The target was a UrcA family protein from Burkholderiales, possibly a single domain of it.

Target sequence: MLNRTTTYKVSLALCSAMLCAATSAAPETAPRVAVNDPKVLMLAAIDAPDGRAAGKLTGELADAITQRFSATSALFMEVTTLARYAQDGCRRLNVRFWQEGVRLAAGQALHKQTIDIGINYCRNGQPPASLRLEKTP

Starting binder sequence: MTSEEYIEEARRAFEEKDDPISLPLADIAYLLFPFLPGSFSDEEARELLRQLYDIAERIEREARQ

Computed backbone of the complex, before any changes:
Amino acid sequence: MLNRTTTYKVSLALCSAMLCAATSAAPETAPRVAVNDPKVLMLAAIDAPDGRAAGKLTGELADAITQRFSATSALFMEVTTLARYAQDGCRRLNVRFWQEGVRLAAGQALHKQTIDIGINYCRNGQPPASLRLEKTP
Amino acid sequence: MTSEEYIEEARRAFEEKDDPISLPLADIAYLLFPFLPGSFSDEEARELLRQLYDIAERIEREARQ
């Protein structure tokens, strides 16, 4: 015997399923901050507790890179900390640029192109006076 | 020569090659250098350029497959 109450329970289950489906279809990935200045992300990485910062680059140079690589995505930039120097605010950073949908030659499959560049950078905008590493206790 | 002049000279060399790998790498060098005044010593600028040349060689090799 199916009663009217069972029908309402089915409707509530469908609403819950639709809500769950909507949740799974819209993951809570943080939107990438759009920046036109890589320095913003490098400074953010120095100050972040996990030593990381990420965003997407905008502007004429970013557009030119995208066009020349024939990429189908924005130019993404991720900064991570490779080492901490003894001098305060000075780091060895990895700057990662990456794009999706790159093809540089006929016959090449579309692929993710990743470019990693190591750079010494200090919060004050000057090169480190020394590359001596921070001591660990 | 200043790190800015050194980078500009190397960027010009990438642009002279005028190929689909060297040109965007020159643009990446421009992204990193002009917004970081005083951030590179001459030695660090040279290291950055060596990294870019190594990246160009890797990408060219991968594109030939």

Nothing was measured in the lab: all structures were predicted, and every effect was judged from those predictions.

Round 1 tested P24M/L31R/F35V in the binder's second helix. Pro24 had rested against the target's Ile65, Arg68 and Phe69, Leu31 against its Pro38 and Leu61, and Phe35 against its Pro38. The result was a large predicted loss, and the starting binder remained the working design. Met24 lost target Arg68, while Arg31 and Val35 only grazed the target. Placing a charge on a nonpolar patch and shrinking its aromatic neighbor probably both hurt.

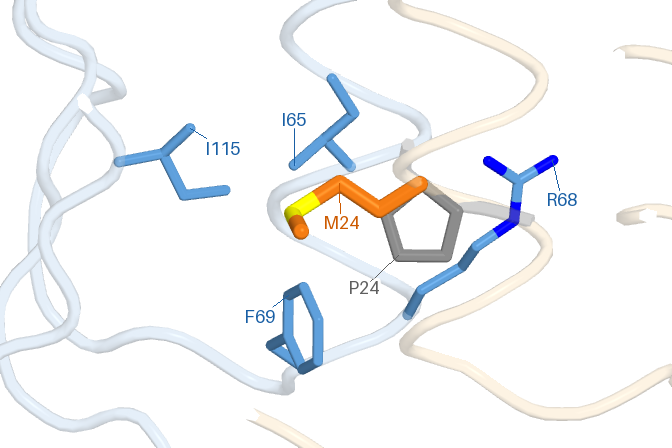
P24M beside target Ile65, Arg68, Phe69 and Ile115, with the old side chain gray, the new one orange and target residues blue. Only one of the repeated predictions is pictured each time, with dashes for its possible hydrogen bonds; the discussion ignores those that don't recur across predictions.

Round 2 combined P24A/I59L/E62Q. Pro24 lay on the same target helix as before; in the binder's third helix, Ile59 touched target Gln113 and Ile115, and Glu62 brushed target Gln108. A predicted gain made this the working design. Ala24 retained target Arg68 and Phe69, Leu59 reached target Phe69, Leu104 and Gln113, and Gln62 met target Leu104. Both Gln62 and binder Ala63 formed backbone hydrogen bonds to target Gln108. Closer packing around that loop may explain the gain.

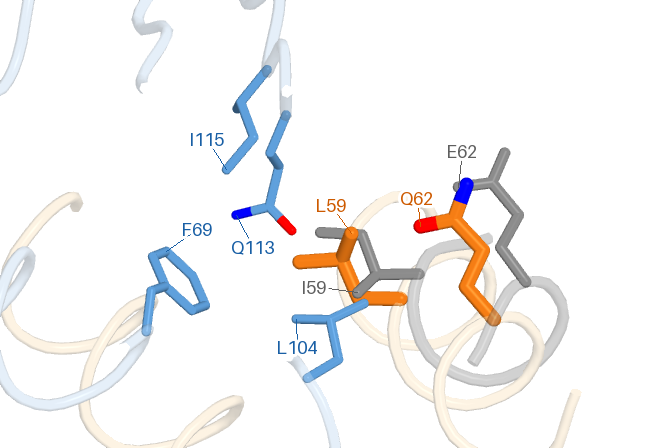
I59L/E62Q with target Phe69, Leu104, Gln113 and Ile115.

Round 3 tried L52Y/Q62I. Leu52 had skimmed target Ile117, while Gln62 contacted target Leu104 and Gln108. The prediction was essentially unchanged, and the working design stayed. Tyr52 leaned on target Ile117, and Ile62 preserved both contacts, plausibly because a backbone hydrogen bond needs no particular side chain.

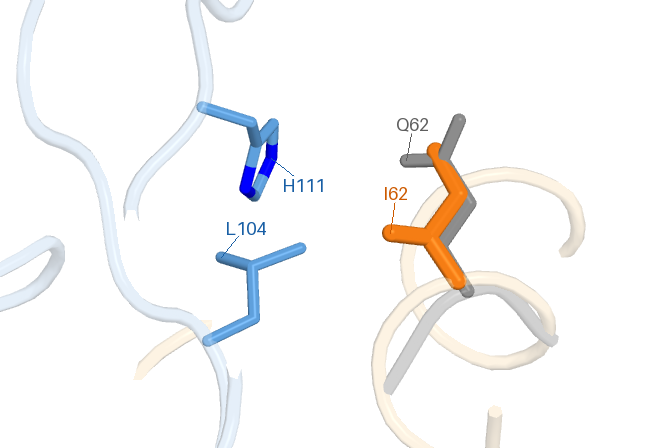
Q62I with target Leu104 and His111.

Round 4 made G38V/S39Q/A63Y. In the binder's loop, Gly38 had grazed target Gln126 and Pro127, and Ser39 had hydrogen-bonded to the backbone of target Gly125; Ala63 met target Leu104 and Gln108. The set was dropped after a large predicted loss. Val38 made no lasting contact, Gln39 lost the Gly125 bond, and Tyr63 added target Ala105 but lost the Gln108 bond. These sites may have little room for larger residues.

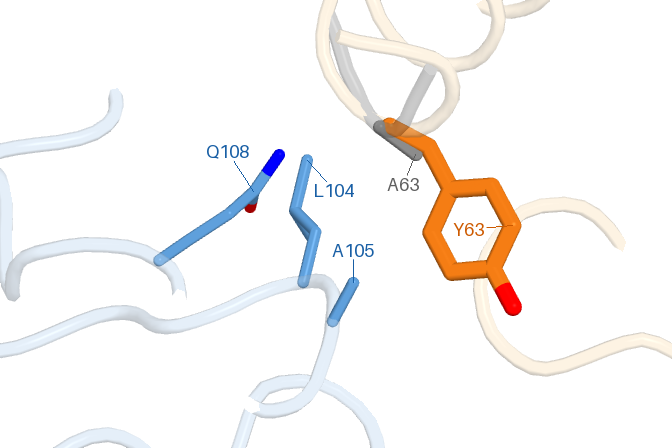
A63Y with target Leu104, Ala105 and Gln108.

Round 5 introduced L32D/E47V. Leu32 had sat against target Phe97 and Ile117, and Glu47 was by then only lightly touching target Arg92. The predicted loss was large, and neither replacement was kept. No reliable binding arrangement emerged, so new contacts could not be read. Burying aspartate against nonpolar side chains would be costly, though removing the acid near Arg92 could also have mattered.

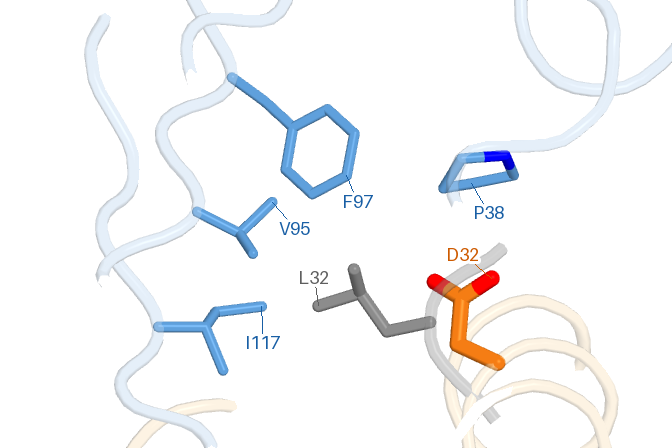
L32D with target Pro38, Val95, Phe97 and Ile117.

Round 6 paired L23F/A24R. Both old residues had touched target Arg68, and Ala24 also target Phe69. A large predicted loss ruled the pair out. Arg24 made new hydrogen bonds to target Gln99 and Gln113, and Phe23 stayed on Arg68, but binder Asp27 lost target Leu61 and binder Ile28 lost target Ile65. Like methionine earlier, a long residue at 24 may have disturbed the helix's seating.

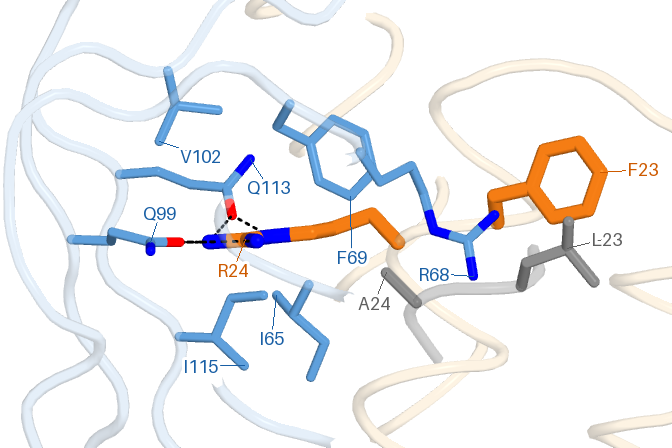
L23F/A24R with target Ile65, Arg68, Phe69, Gln99 and Gln113.

Round 7 tested D27L/I28M. Asp27 had formed a salt bridge with target Arg68 while touching target Leu61 and Ile65; Ile28 lay on target Ile65 and Phe97. This gave a predicted loss and was set aside. Met28 kept its partners and added target Ile115, and Leu27 met target Ala64 and Ile65. The missing salt bridge was the likelier cost.

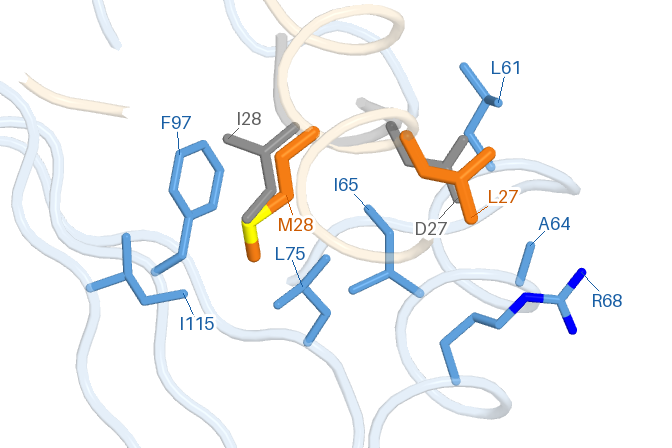
D27L/I28M with target Leu61, Ala64, Ile65, Arg68, Phe97 and Ile115.

Round 8 changed the start of the second helix with P20M/I21K/L23I. Pro20 and Leu23 had touched target Arg68, and Ile21 target Leu104. A predicted loss left the working design in place. All three new residues kept those partners, so their own contacts did not explain it. Elsewhere, binder Leu31 lost target Pro38 and binder Leu59 lost target Leu104, hinting at a shifted fit.

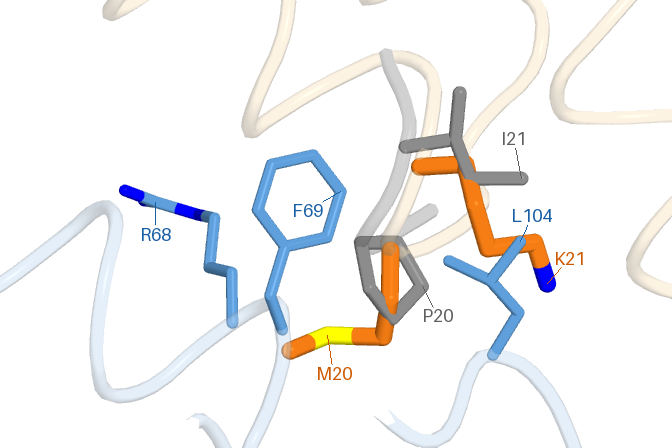
P20M/I21K with target Arg68, Phe69 and Leu104.

Round 9 made L23M/L48E/Q65K. Leu23 had rested on target Arg68, Leu48 had skimmed target Ile117 and Gly118, and the terminal Gln65 had brushed target Gln108. With no appreciable predicted change, the set was not adopted. Met23 held Arg68, Glu48 formed a salt bridge with target Arg92, and Lys65 made a backbone hydrogen bond to Gln108. Losing binder Glu44's hydrogen bond to target Asn120 may have offset these additions.

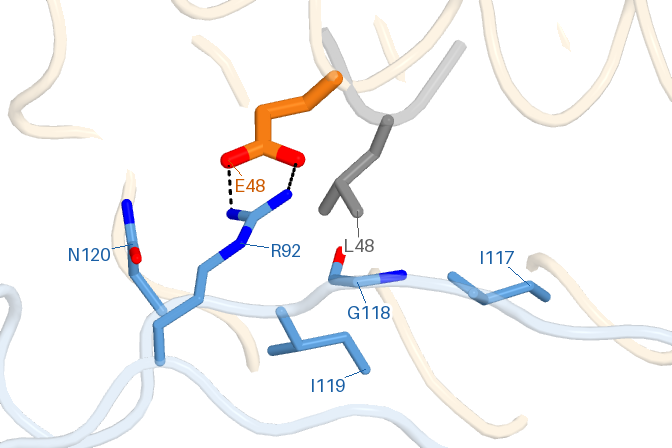
L48E with target Arg92, Ile117, Gly118, Ile119 and Asn120.

Round 10 tried I28V/E47A/Q51M. Ile28 had contacted target Ile65 and Phe97, Glu47 lay near target Arg92, and Gln51 hydrogen-bonded to the backbone of target Gly118. The variant was discarded on a large predicted loss, and its placement on the target was uncertain. Valine offers less nonpolar bulk, alanine has no charge and methionine cannot replace the amide's hydrogen bond; any of these could have contributed.

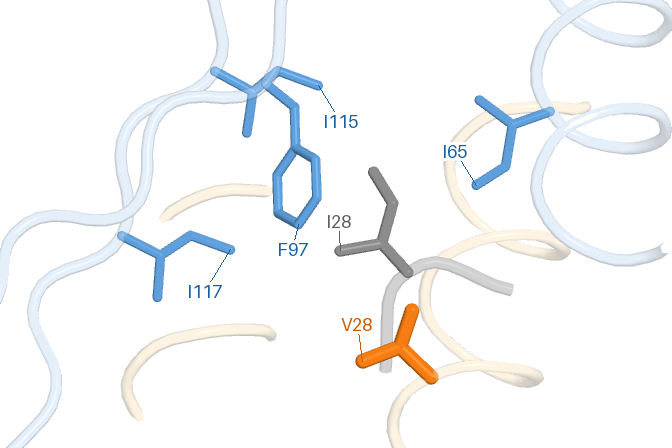
I28V, laid onto the earlier design's pose, with target Ile65, Phe97, Ile115 and Ile117.

Round 11 combined P20W/Q51M/I55F. Pro20 had touched target Arg68, Gln51 the backbone of target Gly118, and Ile55 target Ile115. The predicted loss was large, and nothing was carried forward. Again the complex could not be modelled with confidence. Sharing Q51M with the previous round cast suspicion on the missing amide, but the two bulky aromatics were also plausible causes.

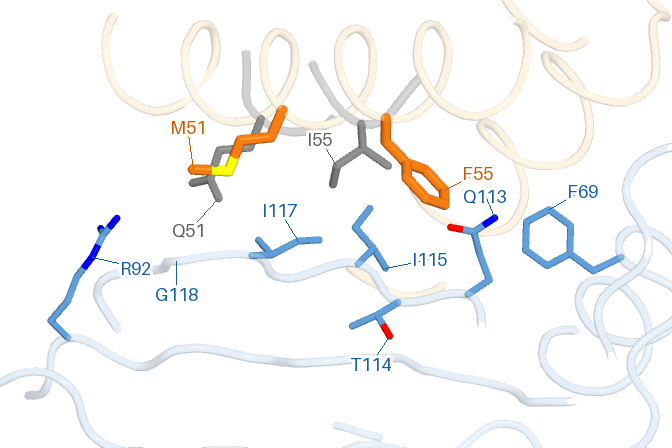
Q51M/I55F with target Gln113, Thr114, Ile115, Ile117 and Gly118.

Round 12 tested Y30E/L49I. Tyr30 had leaned on target Leu61, while Leu49, in the third helix, had no consistent target contact. The pair brought a predicted gain and became the working design. Glu30 still touched Leu61 and Ile49 remained off the target, so the contacts offered no explanation.

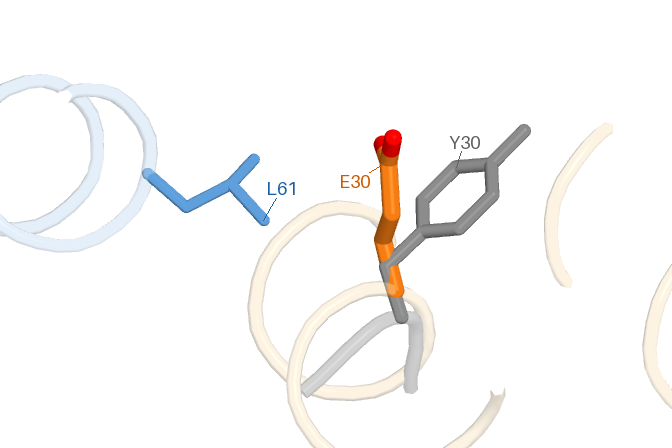
Y30E with target Leu61.

Round 13 introduced I21F/E30L/L59F. Ile21 had been grazing target Phe69 and Leu104, Glu30 touched target Leu61, and Leu59 met target Phe69, Leu104 and Gln113. A large predicted loss followed, and the set was dropped. Leu30 kept Leu61, both phenylalanines pressed on Phe69 and Leu104, and Phe59 added target Ile115, while binder Ile55 lost target Ile117. Two rings may have crowded the same patch.

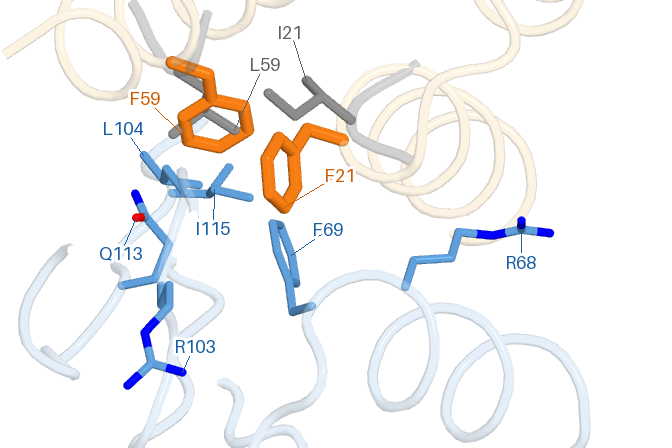
I21F/L59F with target Phe69, Leu104, Gln113 and Ile115.

Round 14 made I28L/P34K/S39A. Ile28 had contacted target Ile65, Phe97 and Ile115, Pro34 had no regular partner, and Ser39 hydrogen-bonded to target Gly125. All three were carried forward on a predicted gain. Leu28 exchanged Ile115 for target Ile117, and Lys34 brushed target Leu61. Ala39 met target Tyr121 and bonded to Gly125 backbone to backbone. Binder Leu31 gained target Leu57 and Phe97, although binder Phe35 lost some contacts. Removing a helix proline and reshaping position 28 may have seated the helix better.

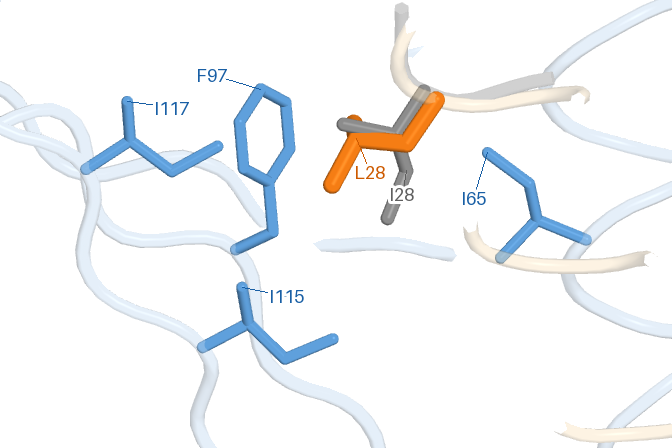
I28L with target Ile65, Phe97, Ile115 and Ile117.

Round 15 tried D27W/F35G/I55F. Asp27 had held the salt bridge to target Arg68, Phe35 had covered target Asp37 and Pro38, and Ile55 had touched target Ile115. The outcome was a large predicted loss, so the working design stood. Trp27 lay against Arg68 without pairing its charge, Gly35 hardly reached the target, and Phe55 touched target Thr114 and Ile115. The lost charge pair and missing ring at 35 probably outweighed the new packing.

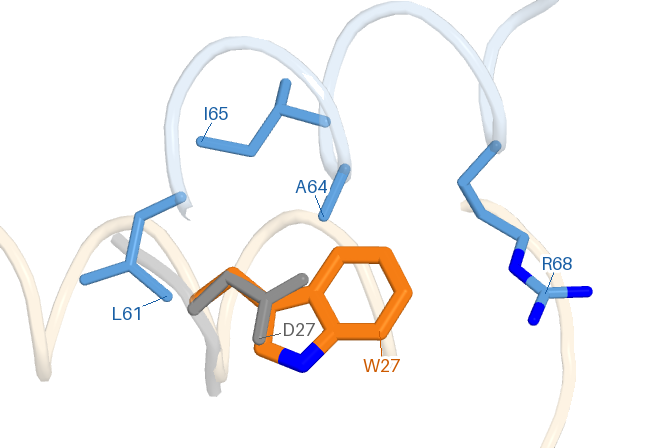
D27W with target Leu61, Ala64, Ile65 and Arg68.

Round 16 paired L31N/F35Y. Leu31 had nestled among target Pro38, Leu57, Leu61 and Phe97, with Phe35 on target Asp37 and Pro38. This was set aside as a predicted loss. Tyr35 kept its partners and added a hydrogen bond to the backbone of target Asn36, but Asn31 retained only Leu61. As with arginine, a polar residue at 31 seemed poorly suited to that hydrophobic cluster.

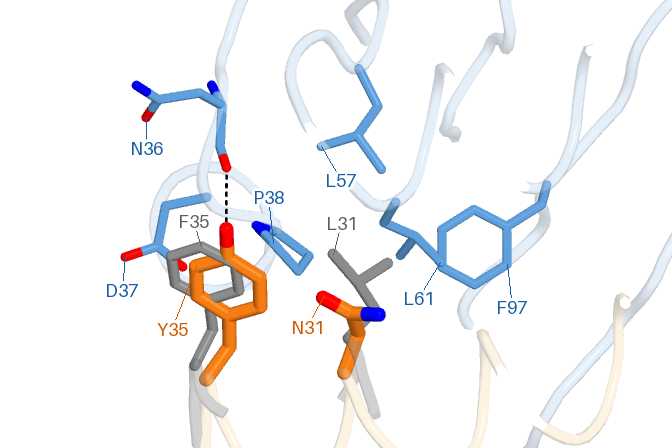
L31N/F35Y with target Asn36, Asp37, Pro38, Leu57, Leu61 and Phe97.

Round 17 tested L36T/L52T/R58F. Leu36, in the binder's loop, had touched target Lys39, Met42 and Tyr121; Leu52 skimmed target Ile117, and Arg58 hydrogen-bonded to the backbone of target Thr114. A predicted loss kept these out of the working design. Thr36 held only Tyr121, and neither Thr52 nor Phe58 had a lasting partner. Thinner packing and the lost hydrogen bond were both likely costs.

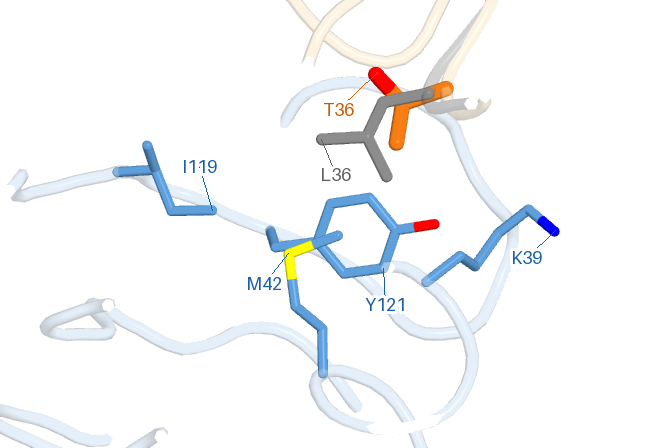
L36T with target Lys39, Met42, Ile119 and Tyr121.

Round 18 combined S41H/L52Q/I55Q. Ser41 had brushed target Pro127, Leu52 had grazed target Ile117, and Ile55 had rested on target Ile115. The predicted loss was large, and the set was abandoned. His41 was out of contact, both glutamines made only glancing contacts, and binder Ala39 lost its bond to target Gly125. Polar amides probably made poor cover for the target strand's isoleucines.

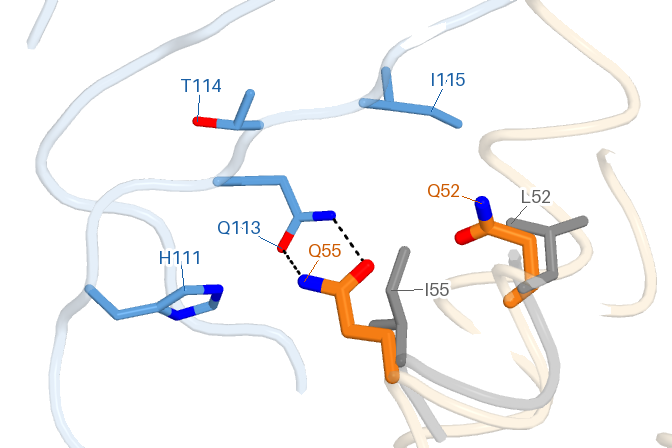
L52Q/I55Q, with the old binder laid onto the new pose, beside target His111, Gln113, Thr114 and Ile115.

Round 19 introduced L25A/E47W/R64D. Leu25 had grazed target Ile115, Glu47 now formed a salt bridge with target Arg92, and Arg64 brushed target Gln108. These gave a large predicted loss and were not kept. None of the new residues stayed in contact, and binder Ile21, Leu28 and Leu31 each lost a partner. Removing the salt bridge was a plausible cause, consistent with both earlier replacements at 47, though never tested alone.

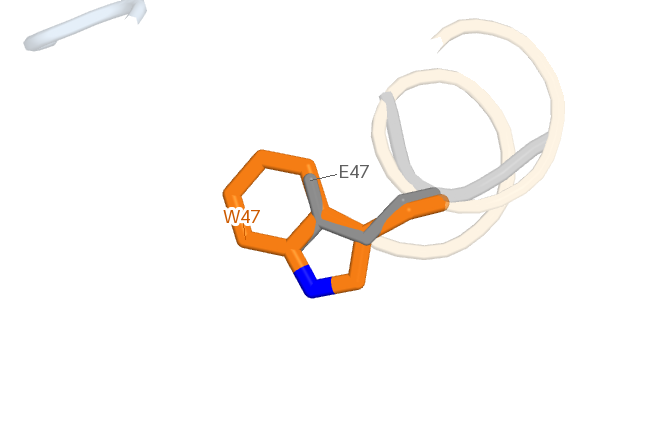
E47W, with the old binder laid onto the new pose and no target residue close enough to be drawn.

The best design overall came from round 14 and carried P24A/I28L/Y30E/P34K/S39A/L49I/I59L/E62Q. Its interface was confidently modelled and represented a large predicted gain over the start.

Final binder sequence: MTSEEYIEEARRAFEEKDDPISLALADLAELLFKFLPGAFSDEEARELIRQLYDIAERLERQARQ

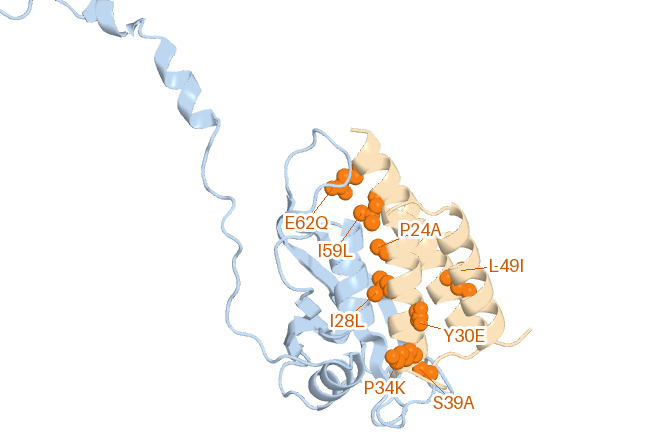
The whole final complex, with the target pale blue, the binder pale orange and side chains that differ from the start as orange spheres.

Because replacements always came in groups, preferences at single positions remained inferences. The predictions favored a hydrophobic core of binder Leu28, Leu31 and Leu32 around target Phe97, flanked by an aromatic at 35 on target Pro38 and Leu36 on target Met42 and Tyr121. They also favored medium aliphatic residues at 55, against target Ile115, and at 59, against target Phe69 and Leu104, with alanine at the close approaches of 24, 39 and 63.

Around that core, the favored design had acids at 27 and 47 for target Arg68 and Arg92, and hydrogen-bonding side chains at 44, 51 and 58 for target Asn120 and the backbone of target Gly118 and Thr114. Binder positions 23, 48, 62 and 65 tolerated some variation. The predictions argued against polar residues at 31, 32 or 55, long side chains at 24, aromatics at 55 or 59, and trading the salt bridges or backbone-directed hydrogen bonds for extra nonpolar bulk.